Interviewer: Which surface does this minibinder cover on its target, a hemerythrin family protein from Geothrix?

The target sequence is: MSMVIWNPAWETGIPLIDQQHQALLAQFEALLVAIHENHPDDRIPPLLQFLADYVETHFALEEGLMQVADYPGFAGHKAIHDRMRARVGQLVEAARGNPATLTEEVIDFLTDWLLRHINEEDRRMAQHVHHAGGTQARPESGIVP

The starting binder is: NYEKFSKKVFDKMDKEFEDFVKEIKAEDLDDDEKLNKIHEFYMRKKVKSILAPYRYRKREEAQ

Backbone model:
Amino acid sequence: MSMVIWNPAWETGIPLIDQQHQALLAQFEALLVAIHENHPDDRIPPLLQFLADYVETHFALEEGLMQVADYPGFAGHKAIHDRMRARVGQLVEAARGNPATLTEEVIDFLTDWLLRHINEEDRRMAQHVHHAGGTQARPESGIVP
Amino acid sequence: NYEKFSKKVFDKMDKEFEDFVKEIKAEDLDDDEKLNKIHEFYMRKKVKSILAPYRYRKREEAQ
Repeated sequence: MSMVIWNPAWETGIPLIDQQHQALLAQFEALLVAIHENHPDDRIPPLLQFLADYVETHFALEEGLMQVADYPGFAGHKAIHDRMRARVGQLVEAARGNPATLTEEVIDFLTDWLLRHINEEDRRMAQHVHHAGGTQARPESGIVP
Repeated sequence: NYEKFSKKVFDKMDKEFEDFVKEIKAEDLDDDEKLNKIHEFYMRKKVKSILAPYRYRKREEAQ
């Protein structure tokens, strides 16, 4: 029984990115389930470890794609990523003290990630990456009908 | 596309959701914009329904 549902409009069309976004949604749902079942404290440390690894690999992949495509929004998008990296670091540090208090902060962070960053910034990036691939077609594209 | 999402969650939601979907269907928006609005409403309502009981329990434990 699913508490959350993937938004088809979030699809970037870049399979590895879409797979990684699906994995994030699964973590979000796991935390919501744990809250519903009244045991979120057990979920917070492993979720934050997932996020710490995820922001390094997932954001690096997106940033690499943006650089290859000469995405004009790269600096702004990376600045958002850097703030999110820093926020994850703050949550990881706080969890060493008392993870029981972090549940709502983590939910708020993940909600904004899903409903704002993925839905707005990552989709805008993906649209450019696809168009850049088309506009960087071979120089002889006008030779064939 | 928003119609497929709305049908998928229809039996899991209340009249408030049904009324919102009807409002969005009547809007002059493309299907992706409608899907985004309906999906965001669903997600925020779901999160709220889970967090509200949790917040009450935490307040009582802190008292």

Designer: A largely helical, hydrophobic patch beside the target's N-terminal loop. The binder's second helix lies across target Phe28, Leu32, Ile35, Ile107 and Leu115, with polar residues around the rim. All structures and binding effects here are model predictions, so experiments might show something different.

Interviewer: Is a design with Leu51Thr and Tyr54Arg a stronger binder than the start, or a weaker one?

Designer: Much weaker, by prediction, with no reliable docking. Binder Leu51 and Tyr54 both cover target Ile35, and polar replacements probably suit that greasy spot poorly.

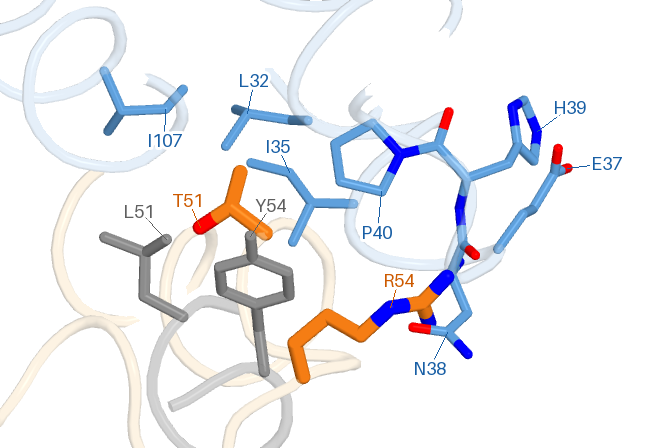
Tyr54Arg and Leu51Thr overlaid on the earlier pose near target Ile35, Pro40 and Ile107, with old side chains gray, new ones orange and target residues blue. Throughout, dashed lines are the polar contacts of just the one model drawn; the discussion ignores those that don't recur across predictions.

Interviewer: Suppose someone swaps in Phe5Tyr, Arg44Tyr and Lys46Asn. Is that an upgrade?

Designer: No, a large predicted downgrade. The original residues touch target Ile5, Leu115 and Met3, respectively. The variant has no dependable pose to show which change matters.

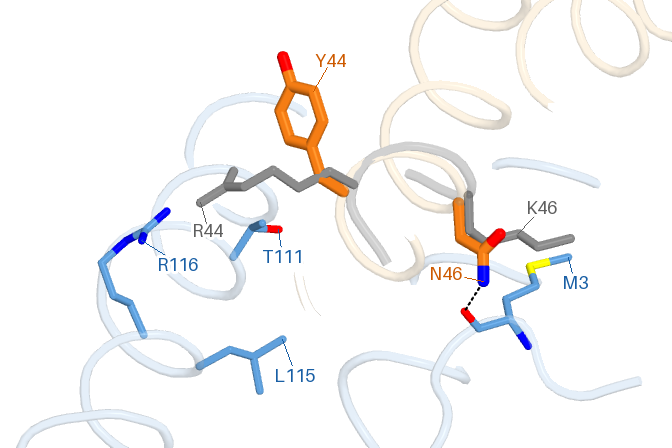
Arg44Tyr and Lys46Asn near target Met3, Leu115 and Arg116.

Interviewer: Characterise the effect of Lys46Leu with Tyr54Trp.

Designer: Favourable: predicted binding improves. Leucine keeps lysine's contact with target Met3 and adds Val4 and Leu32. Tryptophan keeps Ile35, Pro40 and Thr103 while reaching Glu104. Both plausibly bury more nonpolar surface, and this design becomes the current lead.

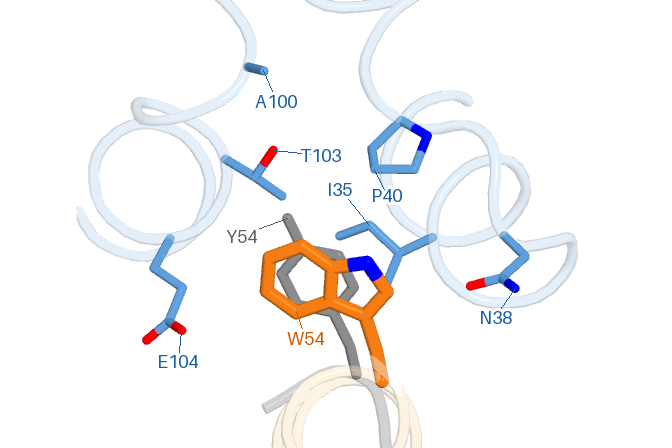
Tyr54Trp beside target Ile35, Pro40, Thr103 and Glu104.

Interviewer: Say what Lys12Glu, Met43Ile, Ile50Val and Pro53Val do to the interaction.

Designer: They tighten it in the model, and all carry forward. The contacts don't readily explain why: Ile43 holds target Phe28 and Leu115 but drops Val4, Val50 drops Met3, and Glu12 loses a hydrogen bond to Ser2. Position 53 stays off the target, though removing proline may steady the helix.

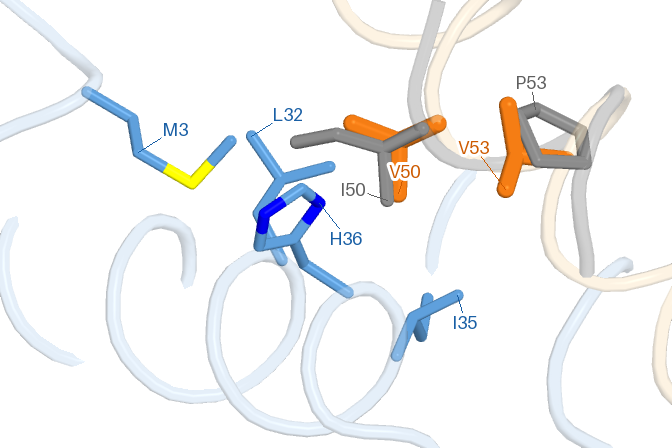
Ile50Val and Pro53Val near target Met3, Leu32, Ile35 and His36.

Interviewer: Do His39Thr, Ile43Lys and Arg44Val hurt binding?

Designer: Yes, badly, the prediction says, and no convincing complex forms. In the current lead, His39 hydrogen-bonds to the target's Ile5 backbone and Arg44 pairs with Asp112. Besides disturbing those, the swaps would put a charge where Ile43 meets Phe28 and Leu115.

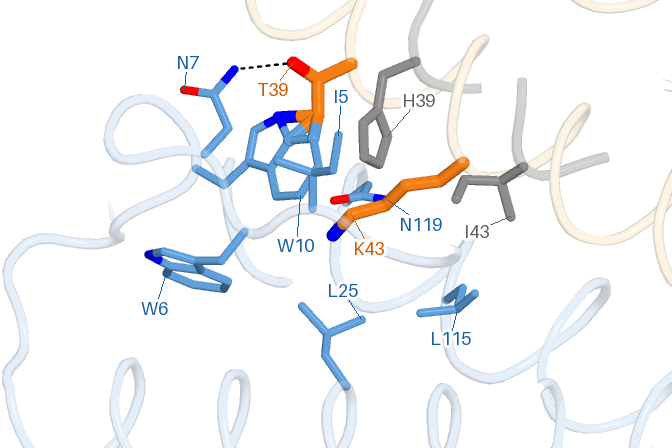
Ile43Lys and His39Thr near target Ile5, Trp10 and Leu115.

Interviewer: Stronger or weaker with Phe10Ala, Glu40Gln, Ile43Ala and Leu51Ile?

Designer: Far weaker in the model, without a trustworthy placement. Binder Phe10 rests against target His36, Glu40 and Ile43 against Leu115, and Leu51 against Ile35 and Ile107. The alanines may leave gaps in that cover.

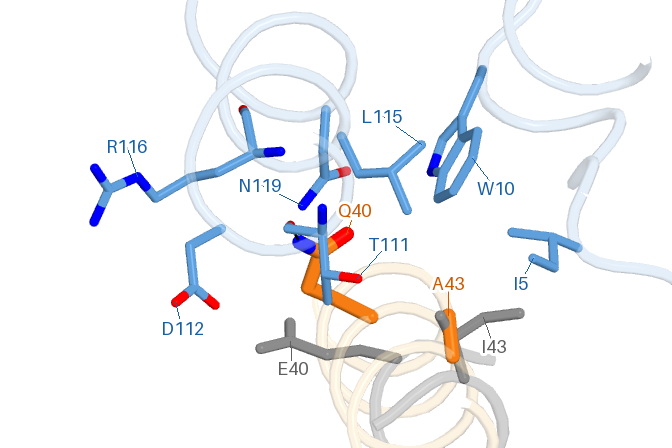
Glu40Gln and Ile43Ala near target Trp10, Leu115 and Arg116.

Interviewer: Would Phe10His, Glu40Gly, Leu46Val and Arg55Leu be an upgrade?

Designer: No, a predicted downgrade. His10 leaves target His36, Gly40 only grazes Leu115, and Val46 scarcely reaches Met3 and Leu32. Leu55 cannot make arginine's salt bridge to Glu104. The losses probably add up.

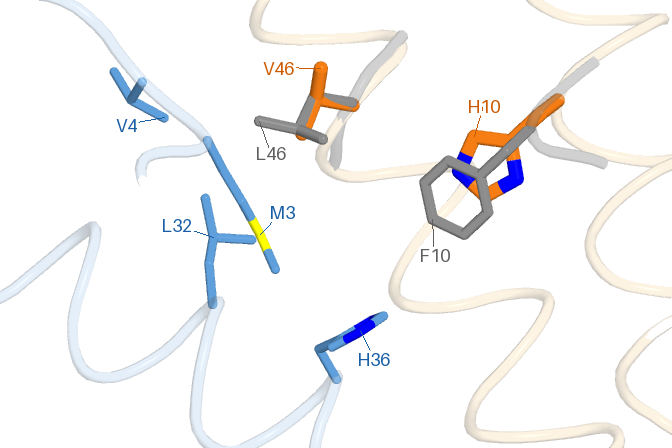
Leu46Val and Phe10His near target Met3, Leu32 and His36.

Interviewer: How would you characterise Leu35Ala, Arg44Asn, Leu51Ile and Trp54Ile?

Designer: Very unfavourable for computed binding. Ala35 loses target Pro8, Asn44 loses the Asp112 salt bridge, and Ile51 trades Ile35 for Glu104. Ile54 retains just Ile35 and Thr103, apparently too small to span tryptophan's patch.

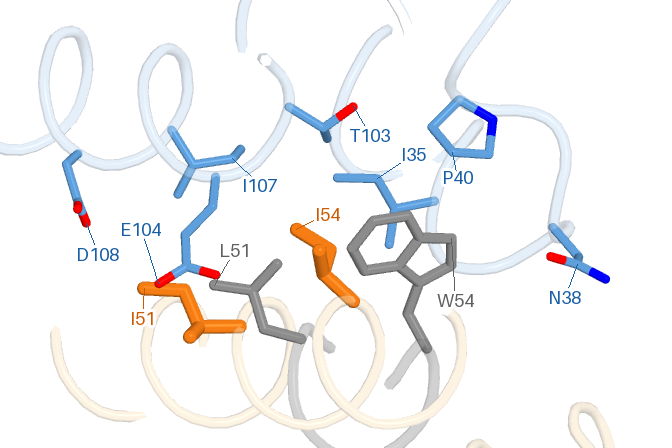
Trp54Ile and Leu51Ile near target Ile35, Thr103, Glu104 and Ile107.

Interviewer: What do Tyr42Leu, Arg44Met, Leu46Phe and Trp54Phe do to the interaction?

Designer: They loosen it greatly in the prediction. Phe46 keeps leucine's partners, but Leu42 lacks the hydroxyl that bonds to the target's Met3 backbone, Met44 cannot pair with Asp112, and Phe54 loses Asn38 and Glu104. Hydrophobicity alone seems insufficient.

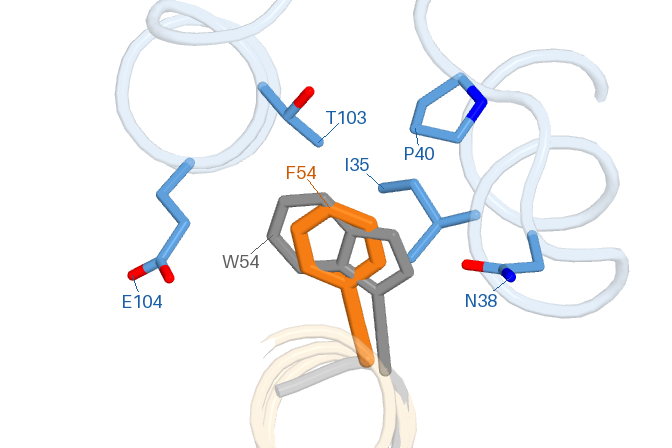
Trp54Phe beside target Ile35, Asn38, Pro40 and Glu104.

Interviewer: Is binding hurt by Phe10Leu, His39Thr, Ile43Leu and Arg44Glu?

Designer: Yes, it is expected to suffer. Leu10 loses target His36, Thr39 hydrogen-bonds to Asn7 instead of the Ile5 backbone, and Leu43 shifts from Phe28 toward Val4 and Trp10. Glu44 still touches Leu115 but replaces a salt bridge with possible repulsion from Asp112.

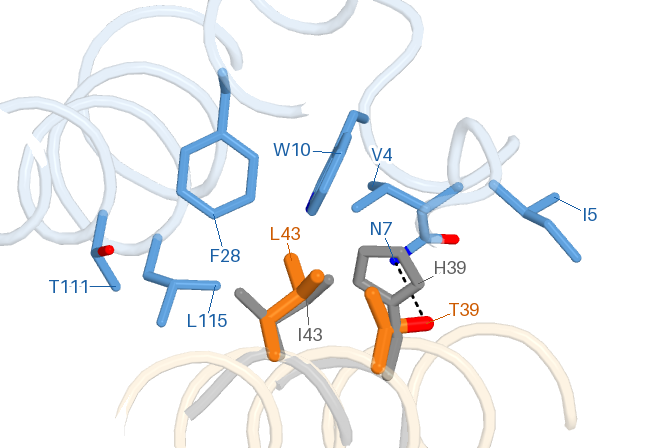
Ile43Leu and His39Thr near target Ile5, Asn7, Trp10 and Phe28.

Interviewer: Which describes the design with Ser6Gln, Asp31Glu and Asp32Leu, stronger or weaker?

Designer: A stronger predicted binder, and now the current lead. Binder Leu32 reaches target Ala9, which the aspartate does not, and binder Asn36 joins it. Gln6 brushes His36, while Glu31 stays clear. The added nonpolar contact is a plausible cause, though no swap is isolated.

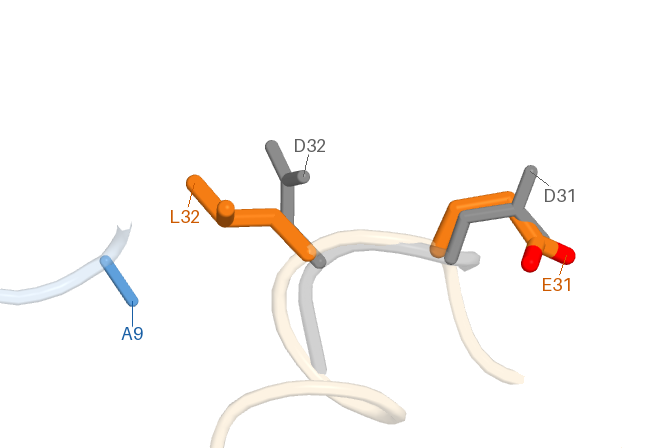
Asp32Leu and Asp31Glu near target Ala9.

Interviewer: Suppose Lys4Glu, Ile43Thr and Leu51Met go in. An upgrade?

Designer: More of a wash in the model, so the current lead stays. Position 4 is off the interface. Thr43, branched like isoleucine, loses target Val4 but keeps Phe28 and Leu115. Flexible Met51 preserves Ile35 and Ile107 and adds Glu104.

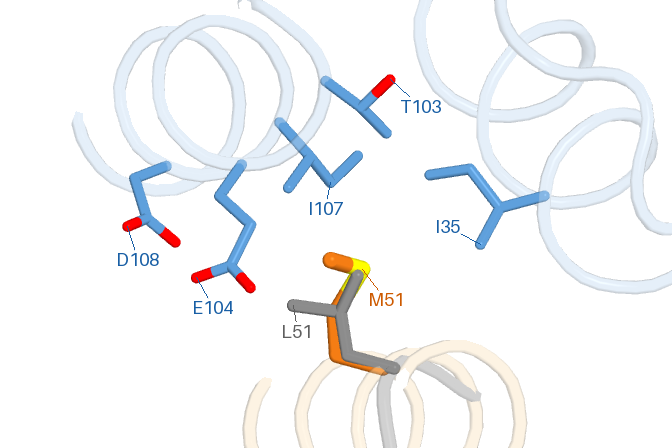
Leu51Met beside target Ile35, Glu104 and Ile107.

Interviewer: Characterise Asn36Trp with Trp54Val.

Designer: Strongly unfavourable, by prediction, with no settled binding position. Binder Asn36 hydrogen-bonds to target Asn7 and Asn119, an arrangement bulky tryptophan is unlikely to reproduce. Valine, meanwhile, can offer neither Trp54's broad face nor its hydrogen bond to Asn38.

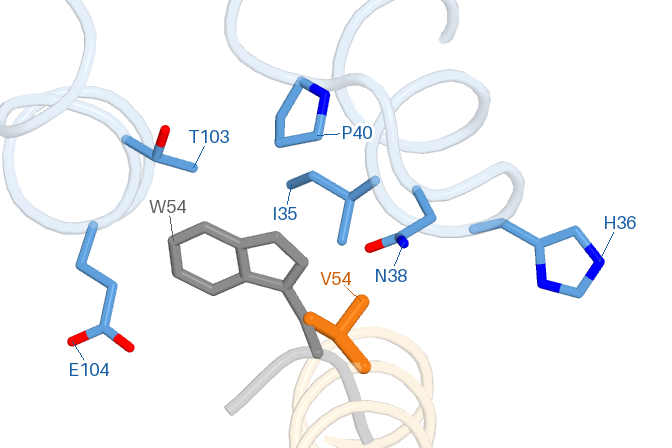
Trp54Val near target Ile35, Asn38 and Pro40.

Interviewer: Say what Phe17Val and Lys45Gln do.

Designer: Nothing notable; the modelled interaction holds. Neither position makes lasting target contact before or after, which probably explains it. The current lead is unchanged.

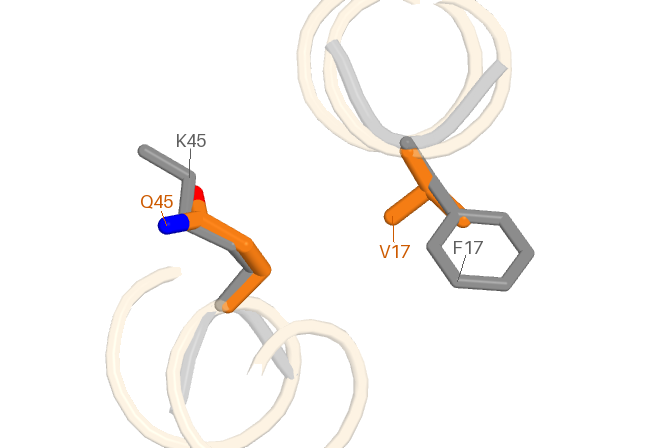
Phe17Val and Lys45Gln, with no target residue close enough to draw.

Interviewer: Do Leu32Phe, Tyr42Thr, Val47Pro and Glu61Ala hurt?

Designer: Yes, predicted binding falls sharply. Phe32 loses target Ala9, while Thr42 and Ala61 give up hydrogen bonds to the Met3 backbone and Asn38. Pro47 still meets Phe28 and Ile107 and adds Leu32, but proline may distort the binding helix.

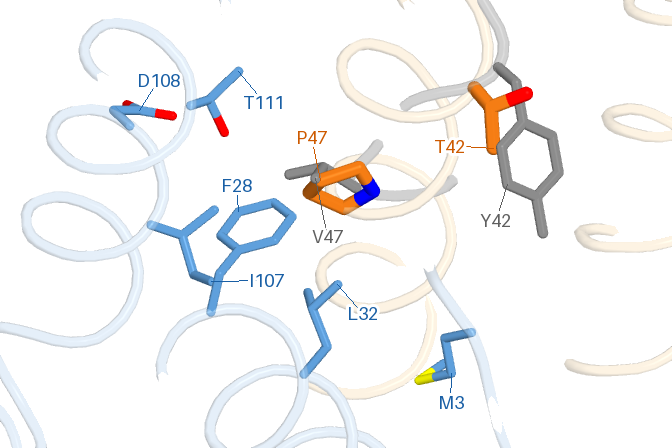
Val47Pro and Tyr42Thr near target Met3, Phe28 and Ile107.

Interviewer: Stronger or weaker with Ile43Leu and Leu46Tyr?

Designer: Much weaker, as computed. Leu43 loses target Val4, while Tyr46 keeps Met3 and Leu32. Elsewhere, binder Tyr42's hydrogen bond disappears, and Phe10 and Val50 leave target His36. The altered shapes may nudge the binder out of place.

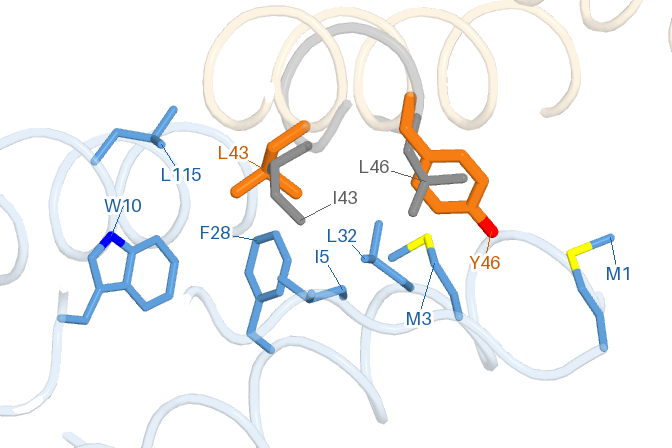
Ile43Leu and Leu46Tyr near target Met3, Phe28, Leu32 and Leu115.

Interviewer: Would Ile43Val, Trp54Ile and Glu61Leu be an upgrade?

Designer: No, a steep predicted downgrade. Val43 loses target Val4, and Ile54 touches only Ile35. The hydrogen bonds from positions 54 and 61 to Asn38 vanish, and a new one from binder Arg57 apparently cannot compensate.

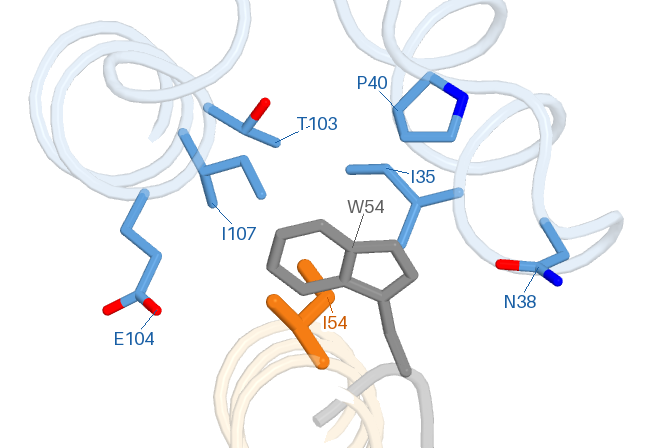
Trp54Ile near target Ile35, Asn38, Pro40 and Thr103.

Interviewer: Which design is best overall?

Designer: The one combining Ser6Gln, Lys12Glu, Asp31Glu, Asp32Leu, Met43Ile, Lys46Leu, Ile50Val, Pro53Val and Tyr54Trp. It is predicted to bind far better than the start, with a confidently modelled interface.

Its sequence is: NYEKFQKKVFDEMDKEFEDFVKEIKAEDLDELEKLNKIHEFYIRKLVKSVLAVWRYRKREEAQ

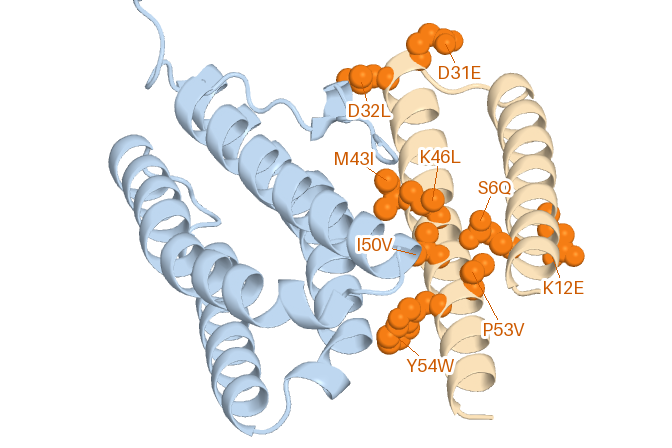
The final complex, with the target pale blue, the binder pale orange and side chains that differ from the start as orange spheres.

Interviewer: What does this target want from a binder?

Designer: The predictions favour a continuous helix presenting modest aliphatic side chains: Ile43, Leu46, Val47, Val50 and Leu51, covering the target's hydrophobic patch. Threonine at 43 and methionine at 51 appear tolerable together. Position 54 favours tryptophan spanning target Ile35, Pro40 and Thr103, and leucine at 32 extends the cover to Ala9.

Around that core, they favour matched polar partners: binder Asn36 with target Asn7 and Asn119, His39 and Tyr42 with the N-terminal backbone, and Glu61 with Asn38. Binder Glu40, Arg44 and Arg55 form salt bridges to Arg116, Asp112 and Glu104.

Because the swaps come in groups, individual effects remain inferences. Still, the predictions argue against shrinking Trp54, putting an aromatic at 46, placing charge at 43 or proline at 47, and stripping away the rim's hydrogen bonds and salt bridges.